User: The target is a DUF1990 domain-containing protein from a Planctomycetota bacterium.

Target sequence: MPEIVSTYTTRVSGLWSSRHEVALETANGREVQGTLTIERGPLGAVRSGTYRPIKGAVFVFERDPGMVRGQFMMWSESREWIGSTIRFHALRRVIDINTGGKPFKLAPREGFGRGWSLYAPKTGEVARICMPIVGRSARIEVYRKTPYTLLLLAYFLGTQALLESLWPGPTAQKMAAEAV

Starting nanobody sequence: QVQLVESGGGLVQAGGSLRLSCAVSGRTFGISFLGWFRQAPGKEREFVAGIFRSSGKTYVADSAKGRFTISRDNAKNSVYLQMDSLKPEDTALYYCAALVIYPYGGSDYGRSSIYWGQGTQVTVSS

Folding the sequences together gives this model.
């Protein structure tokens, strides 16, 4: 049984689930760490995200606007590169997260539950994003010391990936199959 | 796979300029992002500037904003870093990096990798 080092929870609000409040769970209650705001285009596709902490650096999640299936990159507001990821196929269930060395992997959590597990190279599962079947709040269980920025990127990808996997899959699969 | 060769580094006085070049060769098909990173002795590697392949959108770190400009020449498969108003704190080993995406089937489908050059030294004297 993995020992939980820390737990974060999210509270989702706003039109189209645009506002995600991230909080650390402590013995004395819920301590808000910051807010992730997701910006969408006219067709609902995620264009960008901005994380504004209570204290510390602002982070930005941006995609290449020239690509249909976007690559997301995470930056500090001062343009320090944090990491990047790619999604070629809406039904691909494993996402590589590149931070300069061997990639981390974001994959569906074990079993049939909704959510994602974050795997570090050599170490294994370092965090799990538990998403309810009903509702929009999530719980992030951290099992090993992990950069907060990486947890944010994983959460951002997990919420975006779930939305895309529910809708565009059959069309993308047909186009990919016909290209082969 | 993808090969990256940097050039244009050297010794320059503070306030001077250098132009770094990165020649990209090999299987360049999957390149999605090209960028420059630097690492000074005793420090972690940090981002300097980069460019998306598809849109051409550029990014420059705040430490270099207004002084460094990234550009590319698709005909030459090259990316350039124009470095103006150089300061001693810009002294570092400068690396070119490419984020490569594997868009077709096979063992690499849906994967990505970062390729790094060997680096070119930039030294700025006061």

Reply: All structures and binding outcomes here are computed predictions, not measurements.

User: Can I order F52V in the nanobody without worrying about losing binding?

Reply: No, predicted binding drops sharply. In the starting design, our baseline, Phe52 in CDR2 rests against the target's Arg63, Asp64 and Met73. With valine, the nanobody has no reliable placement. The smaller side chain may give up packing that this particular interface depends on.

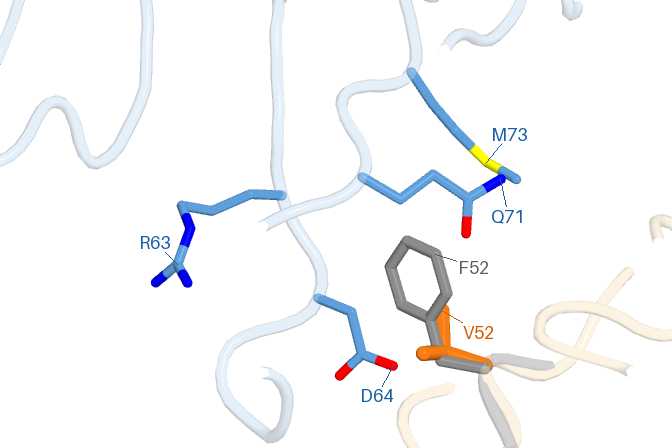
F52V overlaid on the baseline pose near target Arg63, Asp64 and Met73, with the old side chain gray, the new one orange and target residues blue. The close-ups each come from a single predicted structure, whose polar contacts are dashed; the discussion ignores those that don't recur across predictions.

User: What's the binding verdict on Y102R?

Reply: Unfavorable: weaker predicted binding. Tyr102 in CDR3 has no stable contact with the target, yet arginine leaves the binding mode uncertain. No specific lost contact explains this.

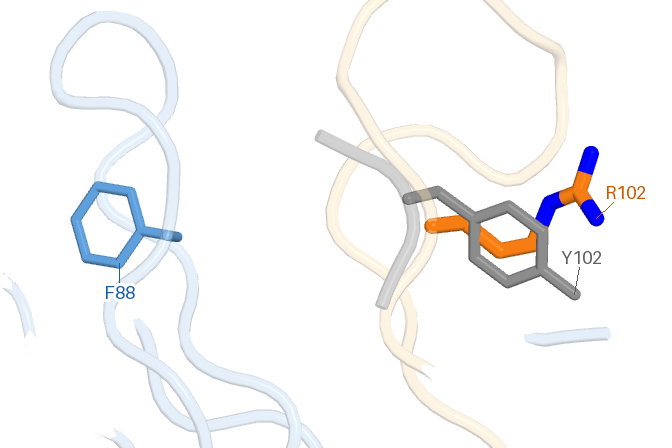
Y102R beside target Phe88.

User: Rank S54R against the baseline: which binds the target more strongly?

Reply: The baseline is predicted to bind more strongly. Ser54 in CDR2 sits against target Gly66 and hydrogen-bonds to its backbone. The arginine design finds no convincing pose, perhaps because a long side chain fits poorly beside that loop.

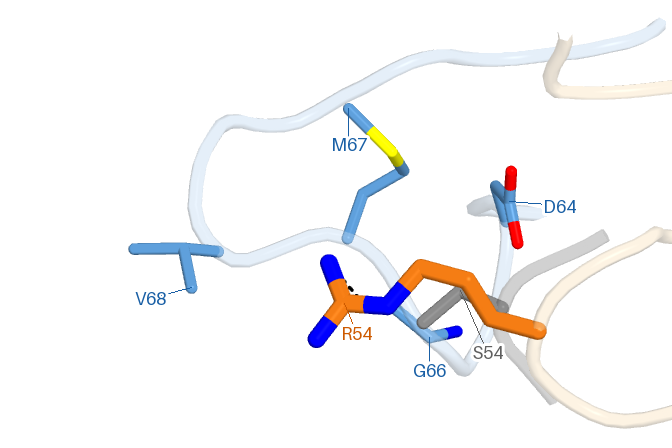
S54R with target Asp64, Gly66, Met67 and Val68.

User: Give a verdict on S112A: tighter, looser, or same binding?

Reply: Much looser, by prediction. Ser112 in CDR3 hydrogen-bonds to Asn98 on a target strand, and with alanine the complex is no longer well defined. Since only a hydroxyl is removed, that polar contact looks like an important anchor.

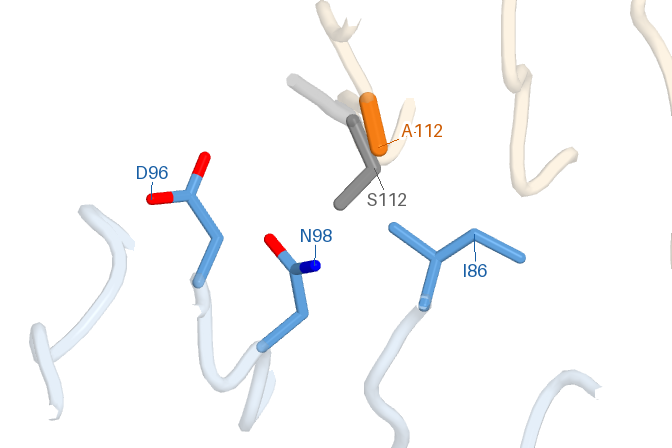
S112A overlaid on the baseline pose, with target Ile86, Asp96 and Asn98.

User: Can I order S32H with R111S without losing binding?

Reply: Yes, binding is expected to improve, and this becomes the baseline. In CDR1, Ser32 hydrogen-bonds to target Gln71, whereas His32 hydrogen-bonds to target Asp64 and lies against it and Met67. In CDR3, Ser111 makes little contact, but replacing arginine removes a positive charge next to target Lys105.

Elsewhere, binder Leu99 and Tyr109 gain packing with target Ile86 and Val94, respectively. Binder Ser54 and Ser55 lose hydrogen bonds, binder Phe33 leaves target Trp75, and binder Glu46 approaches the like-charged target Glu80. Better packing and relief at position 111 may outweigh those costs, though this design cannot separate the two mutations.

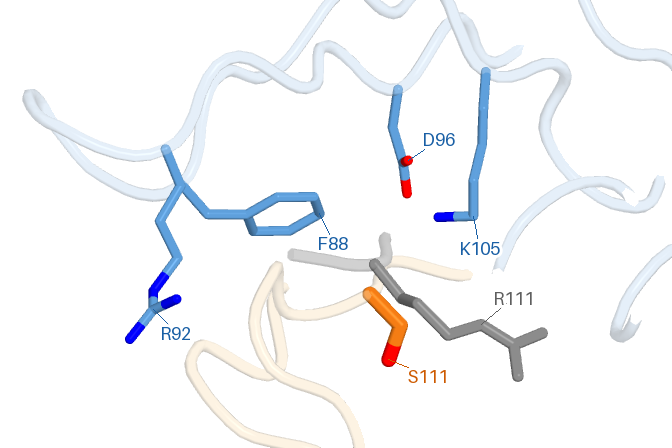
R111S with target Phe88, Arg92, Asp96 and Lys105.

User: What's the binding verdict on F52V in this baseline?

Reply: Favorable: stronger predicted binding, so Val52 is carried forward. Phe52 packs against target Asp64 and Met73, which valine only grazes. Meanwhile, the backbone of binder Phe47 gains a hydrogen bond to target Glu80 and binder Tyr109 reaches target Arg92, although binder Tyr59 leaves target Arg79.

The same mutation is very harmful in the starting design. Possibly, with binder His32 now holding target Asp64, the large ring becomes dispensable. A mutation's effect can depend on the sequence around it.

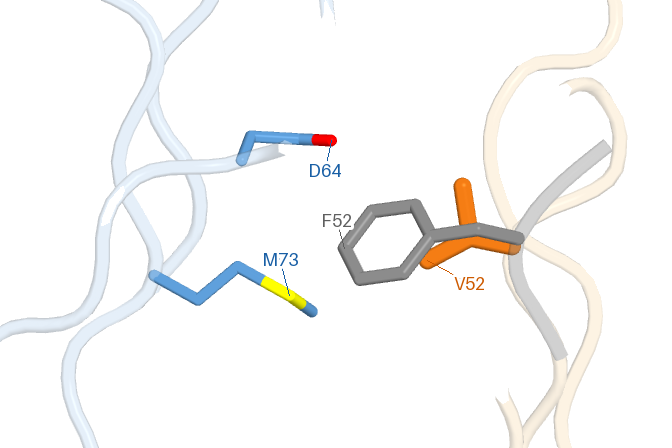
F52V beside target Asp64 and Met73.

User: Rank S113K against the baseline: which binds more strongly?

Reply: The baseline, by a wide predicted margin. Ser113 in CDR3 only brushes target Asn98, and lysine finds no lasting partner. The contacts don't explain so large a drop, though positive charge may be unwelcome here.

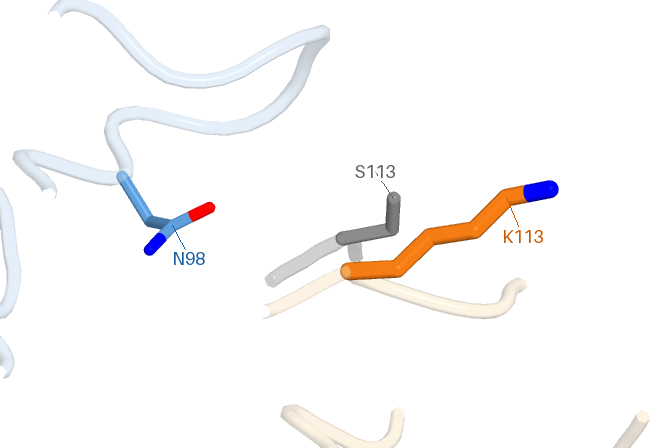
S113K beside target Asn98.

User: Give a verdict on Y59D with I101L: tighter, looser, or the same?

Reply: Far looser in the prediction, with no dependable pose. Tyr59 in CDR2 lies on target Met73 and Trp75, and Ile101 in CDR3 on target Ile86 and Phe88. Aspartate would bring a charge to a hydrophobic surface, while leucine changes the branching against another. Either could be responsible.

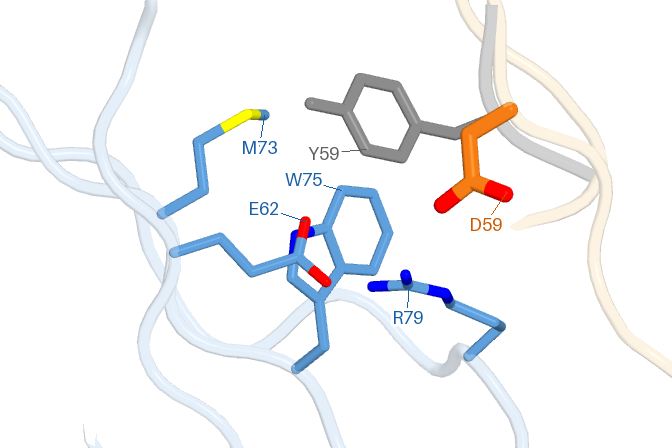
Y59D overlaid on the baseline pose, with target Glu62, Met73, Trp75 and Arg79.

User: Can I order I101F with G106R without losing binding?

Reply: No, predicted binding falls steeply. In CDR3, Phe101 retains isoleucine's contacts with target Ile86 and Phe88 and adds Met67, but binder His32 loses touch with target Ile86. Binder position 106 has no persistent contact as glycine or arginine. The ring may crowd its neighbors, or arginine may disturb the loop, so an added contact is no guarantee of improvement.

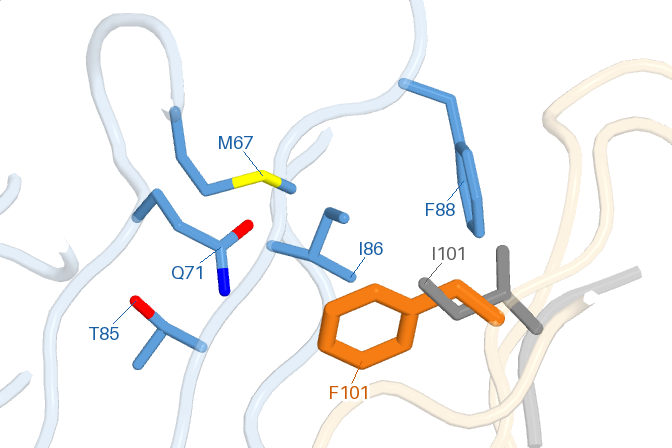
I101F with target Met67, Ile86 and Phe88.

User: What's the binding verdict on Y59F?

Reply: Unfavorable: much weaker predicted binding. Phe59 covers target Met73 and Trp75 as tyrosine does, while binder Tyr109 loses contact with target Lys174. The hydroxyl appears to matter, but the reason is unclear. It bonds to target Glu62 in the starting design, yet that bond is not evident in this baseline.

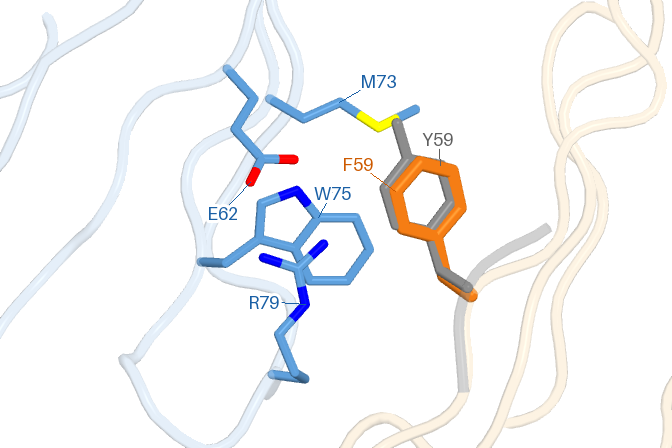
Y59F with target Glu62, Met73, Trp75 and Arg79.

User: Rank F33R with Y102Q against the baseline: which binds more strongly?

Reply: The baseline is predicted to be far stronger. Phe33 in CDR1 packs against target Met73, while binder Tyr102 only skims target Phe88. The new design has no settled placement. Trading a hydrophobic contact for a charge is a plausible cause, but Y102Q may contribute.

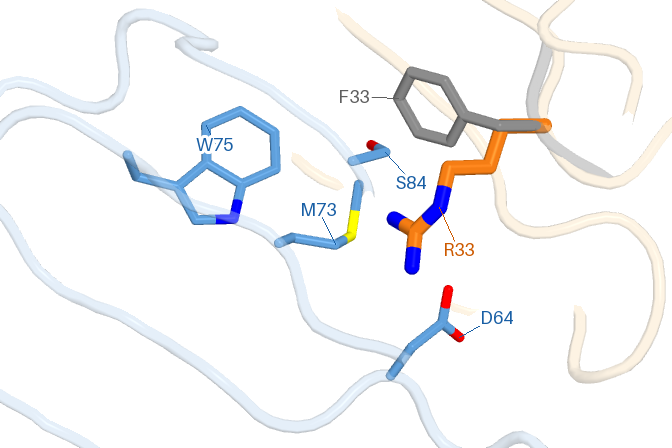
F33R overlaid on the baseline pose, with target Asp64, Met73, Trp75 and Ser84.

User: Give a verdict on S111P with S112F: tighter, looser, or the same?

Reply: Much looser, as modelled. Binder Ser111 makes only glancing contacts, but Ser112 hydrogen-bonds to target Asp96 and Asn98, with a backbone bond to Asp96 too. No trustworthy pose remains after the mutations. Phenylalanine replaces the hydroxyl with bulk and proline restricts the backbone, so both could disrupt this network.

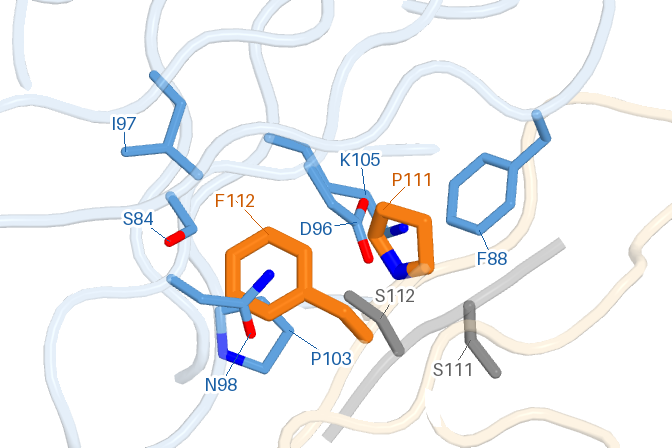
S111P and S112F overlaid on the baseline pose, with target Phe88, Asp96, Asn98 and Lys105.

User: Can I order F29S with S113E without losing binding?

Reply: Yes, predicted binding improves, and both mutations join the baseline. Position 29 in CDR1 has no stable target contact before or after, and Glu113, like serine, only brushes target Asn98. The changes lie elsewhere: binder His32 gains target Gly66 while losing Ile86, and binder Val52 meets target Pro65.

Alongside S113K, this suggests that position 113 prefers negative to positive charge. However, no salt bridge appears, and F29S could equally account for the gain.

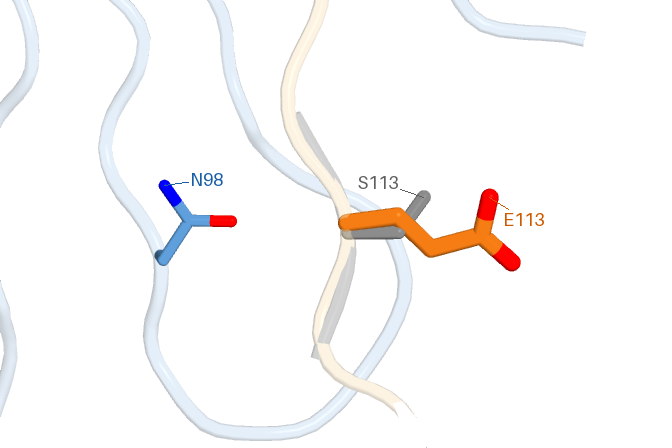
S113E beside target Asn98.

User: What's the binding verdict on L99K with S112D?

Reply: Unfavorable: far weaker predicted binding, without a clear binding mode. Leu99 in CDR3 rests on target Ile86 and Asn98, where lysine would probably bury a charge. Aspartate at binder position 112 cannot donate serine's side-chain hydrogen bond and could repel target Asp96. Their separate costs are unknown.

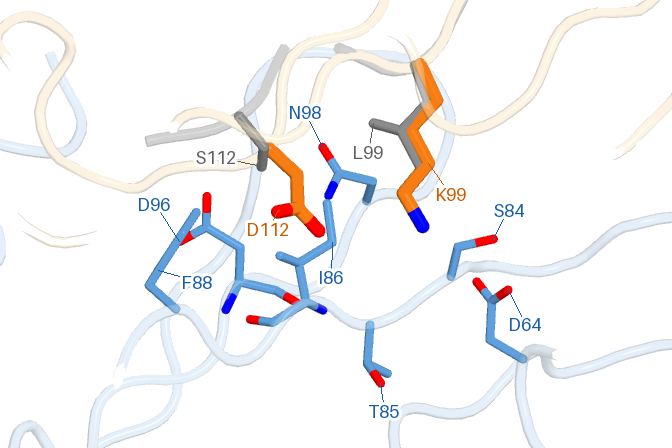
L99K and S112D overlaid on the baseline pose, with target Ile86, Phe88, Asp96 and Asn98.

User: Rank Y59F with S107K against the baseline: which binds more strongly?

Reply: The baseline has the stronger computed binding. Binder Phe59 keeps target Met73 and Trp75 and adds Pro65. In CDR3, Ser107 hardly reaches target Glu178, whereas Lys107 forms a salt bridge with it. Binder Tyr109 also gains contacts with target Lys105, Thr171 and Glu178, but binder His32 loses its packing against target Asp64. Since Y59F alone hurts an earlier baseline, the new contacts may only partly repay its cost.

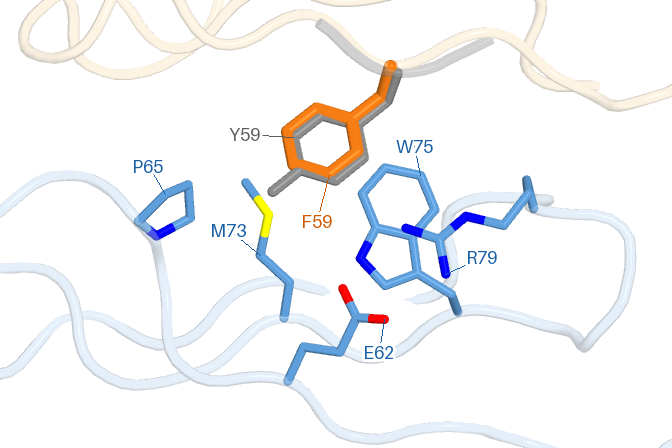
Y59F with target Glu62, Pro65, Met73 and Trp75.

User: Give a verdict on H32S: tighter, looser, or the same?

Reply: Looser, by prediction. Binder His32 hydrogen-bonds to target Asp64 and nestles against it, Gly66 and Met67. Serine holds none of these, and binder Val52 loses target Pro65. This reversal isolates histidine's contribution: its ring probably provides both the reach and the polar group to engage that loop.

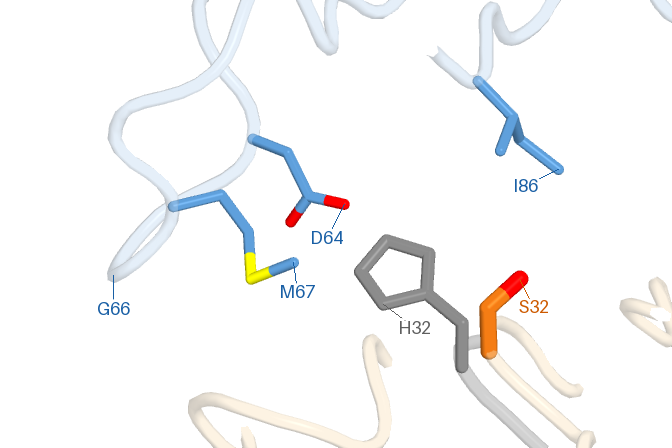
H32S with target Asp64, Gly66, Met67 and Ile86.

User: Can I order S54H with I114L without losing binding?

Reply: No, a large drop is predicted. Binder Ser54 lightly touches target Gly66, while histidine has no consistent contact. In CDR3, Ile114 fits against target Trp81, Asn98 and Gly100. Leucine loses Asn98 but gains a backbone-to-backbone hydrogen bond with target Gly101.

Binder Tyr109 and Gly110 also gain hydrogen bonds, yet binder His32 and Val52 lose packing along the target loop from Asp64 to Gly66. The pair may favor one side of the interface at the other's expense.

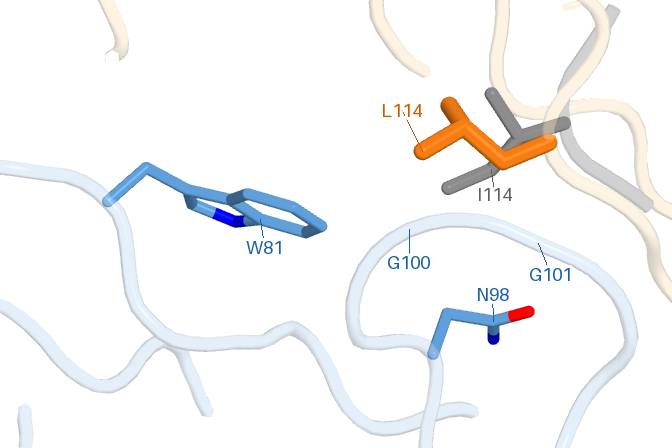
I114L with target Trp81, Asn98, Gly100 and Gly101.

User: What's the binding verdict on G110T?

Reply: Unfavorable: weaker predicted binding. Gly110 in CDR3 just grazes target Phe88 and Lys105. Threonine packs against Phe88, but binder Tyr109 loses target Val94. Glycine's flexibility may help seat that neighboring tyrosine.

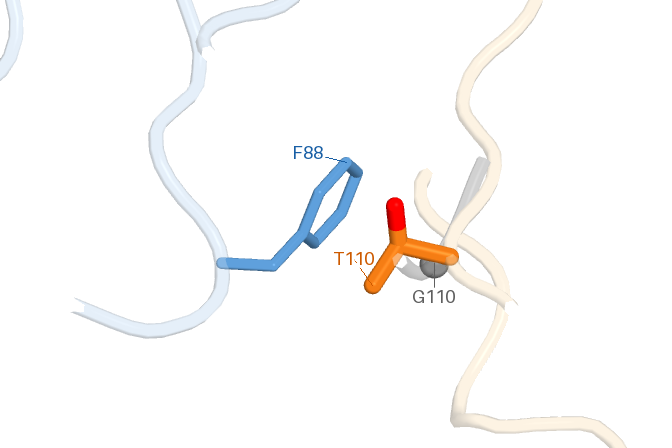
G110T beside target Phe88.

User: Which design is best overall?

Reply: The one carrying F29S, S32H, F52V, R111S and S113E. Its predicted binding is far better than the starting design's, and its interface is modelled with confidence.

Final sequence: QVQLVESGGGLVQAGGSLRLSCAVSGRTSGIHFLGWFRQAPGKEREFVAGIVRSSGKTYVADSAKGRFTISRDNAKNSVYLQMDSLKPEDTALYYCAALVIYPYGGSDYGSSEIYWGQGTQVTVSS

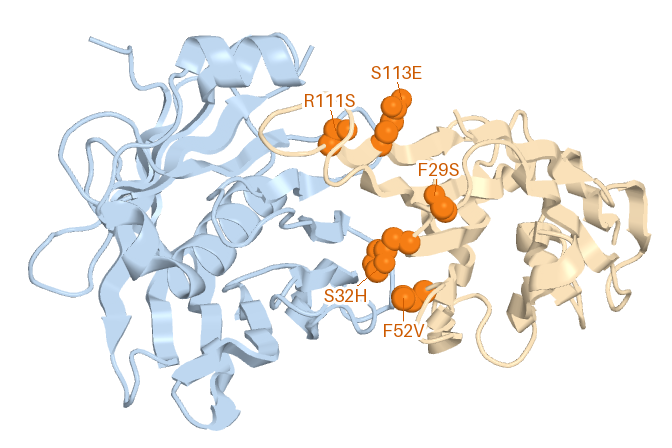
The whole final complex, with the target pale blue, the binder pale orange and side chains that differ from the start as orange spheres.

User: What does this target want from a binder?

Reply: The predictions favor hydrophobic coverage of the target's strands. Binder Phe33 and Tyr59 cover target Met73, with Tyr59 also on Trp75 and preferred over phenylalanine. Binder Leu99 and Ile101 share target Ile86, and Ile101 also reaches Phe88. Binder Phe37, Phe47 and Ile114 gather around Trp81 in a target loop, while binder Tyr109 lies against target Val94, Pro170, Lys174 and Glu178. The roles of the framework residues and Tyr109 rest on modelled contacts alone.

Single mutations support two polar anchors: a small hydroxyl-bearing serine at binder position 112, facing target Asp96 and Asn98, and histidine at 32, facing target Asp64. They also support glycine at 110. Valine at 52 is favored only once S32H and R111S are present, and the evidence for binder Ser29, Ser111 and Glu113 comes from paired mutations.

The predictions argue against arginine at binder positions 54 and 102 and lysine at 113. More tentatively, they disfavor charges at the hydrophobic positions 33, 59 and 99, and reshaping Ile101 or Ile114. They also favor preserving the existing fit, especially around binder His32, over adding contacts that disturb it.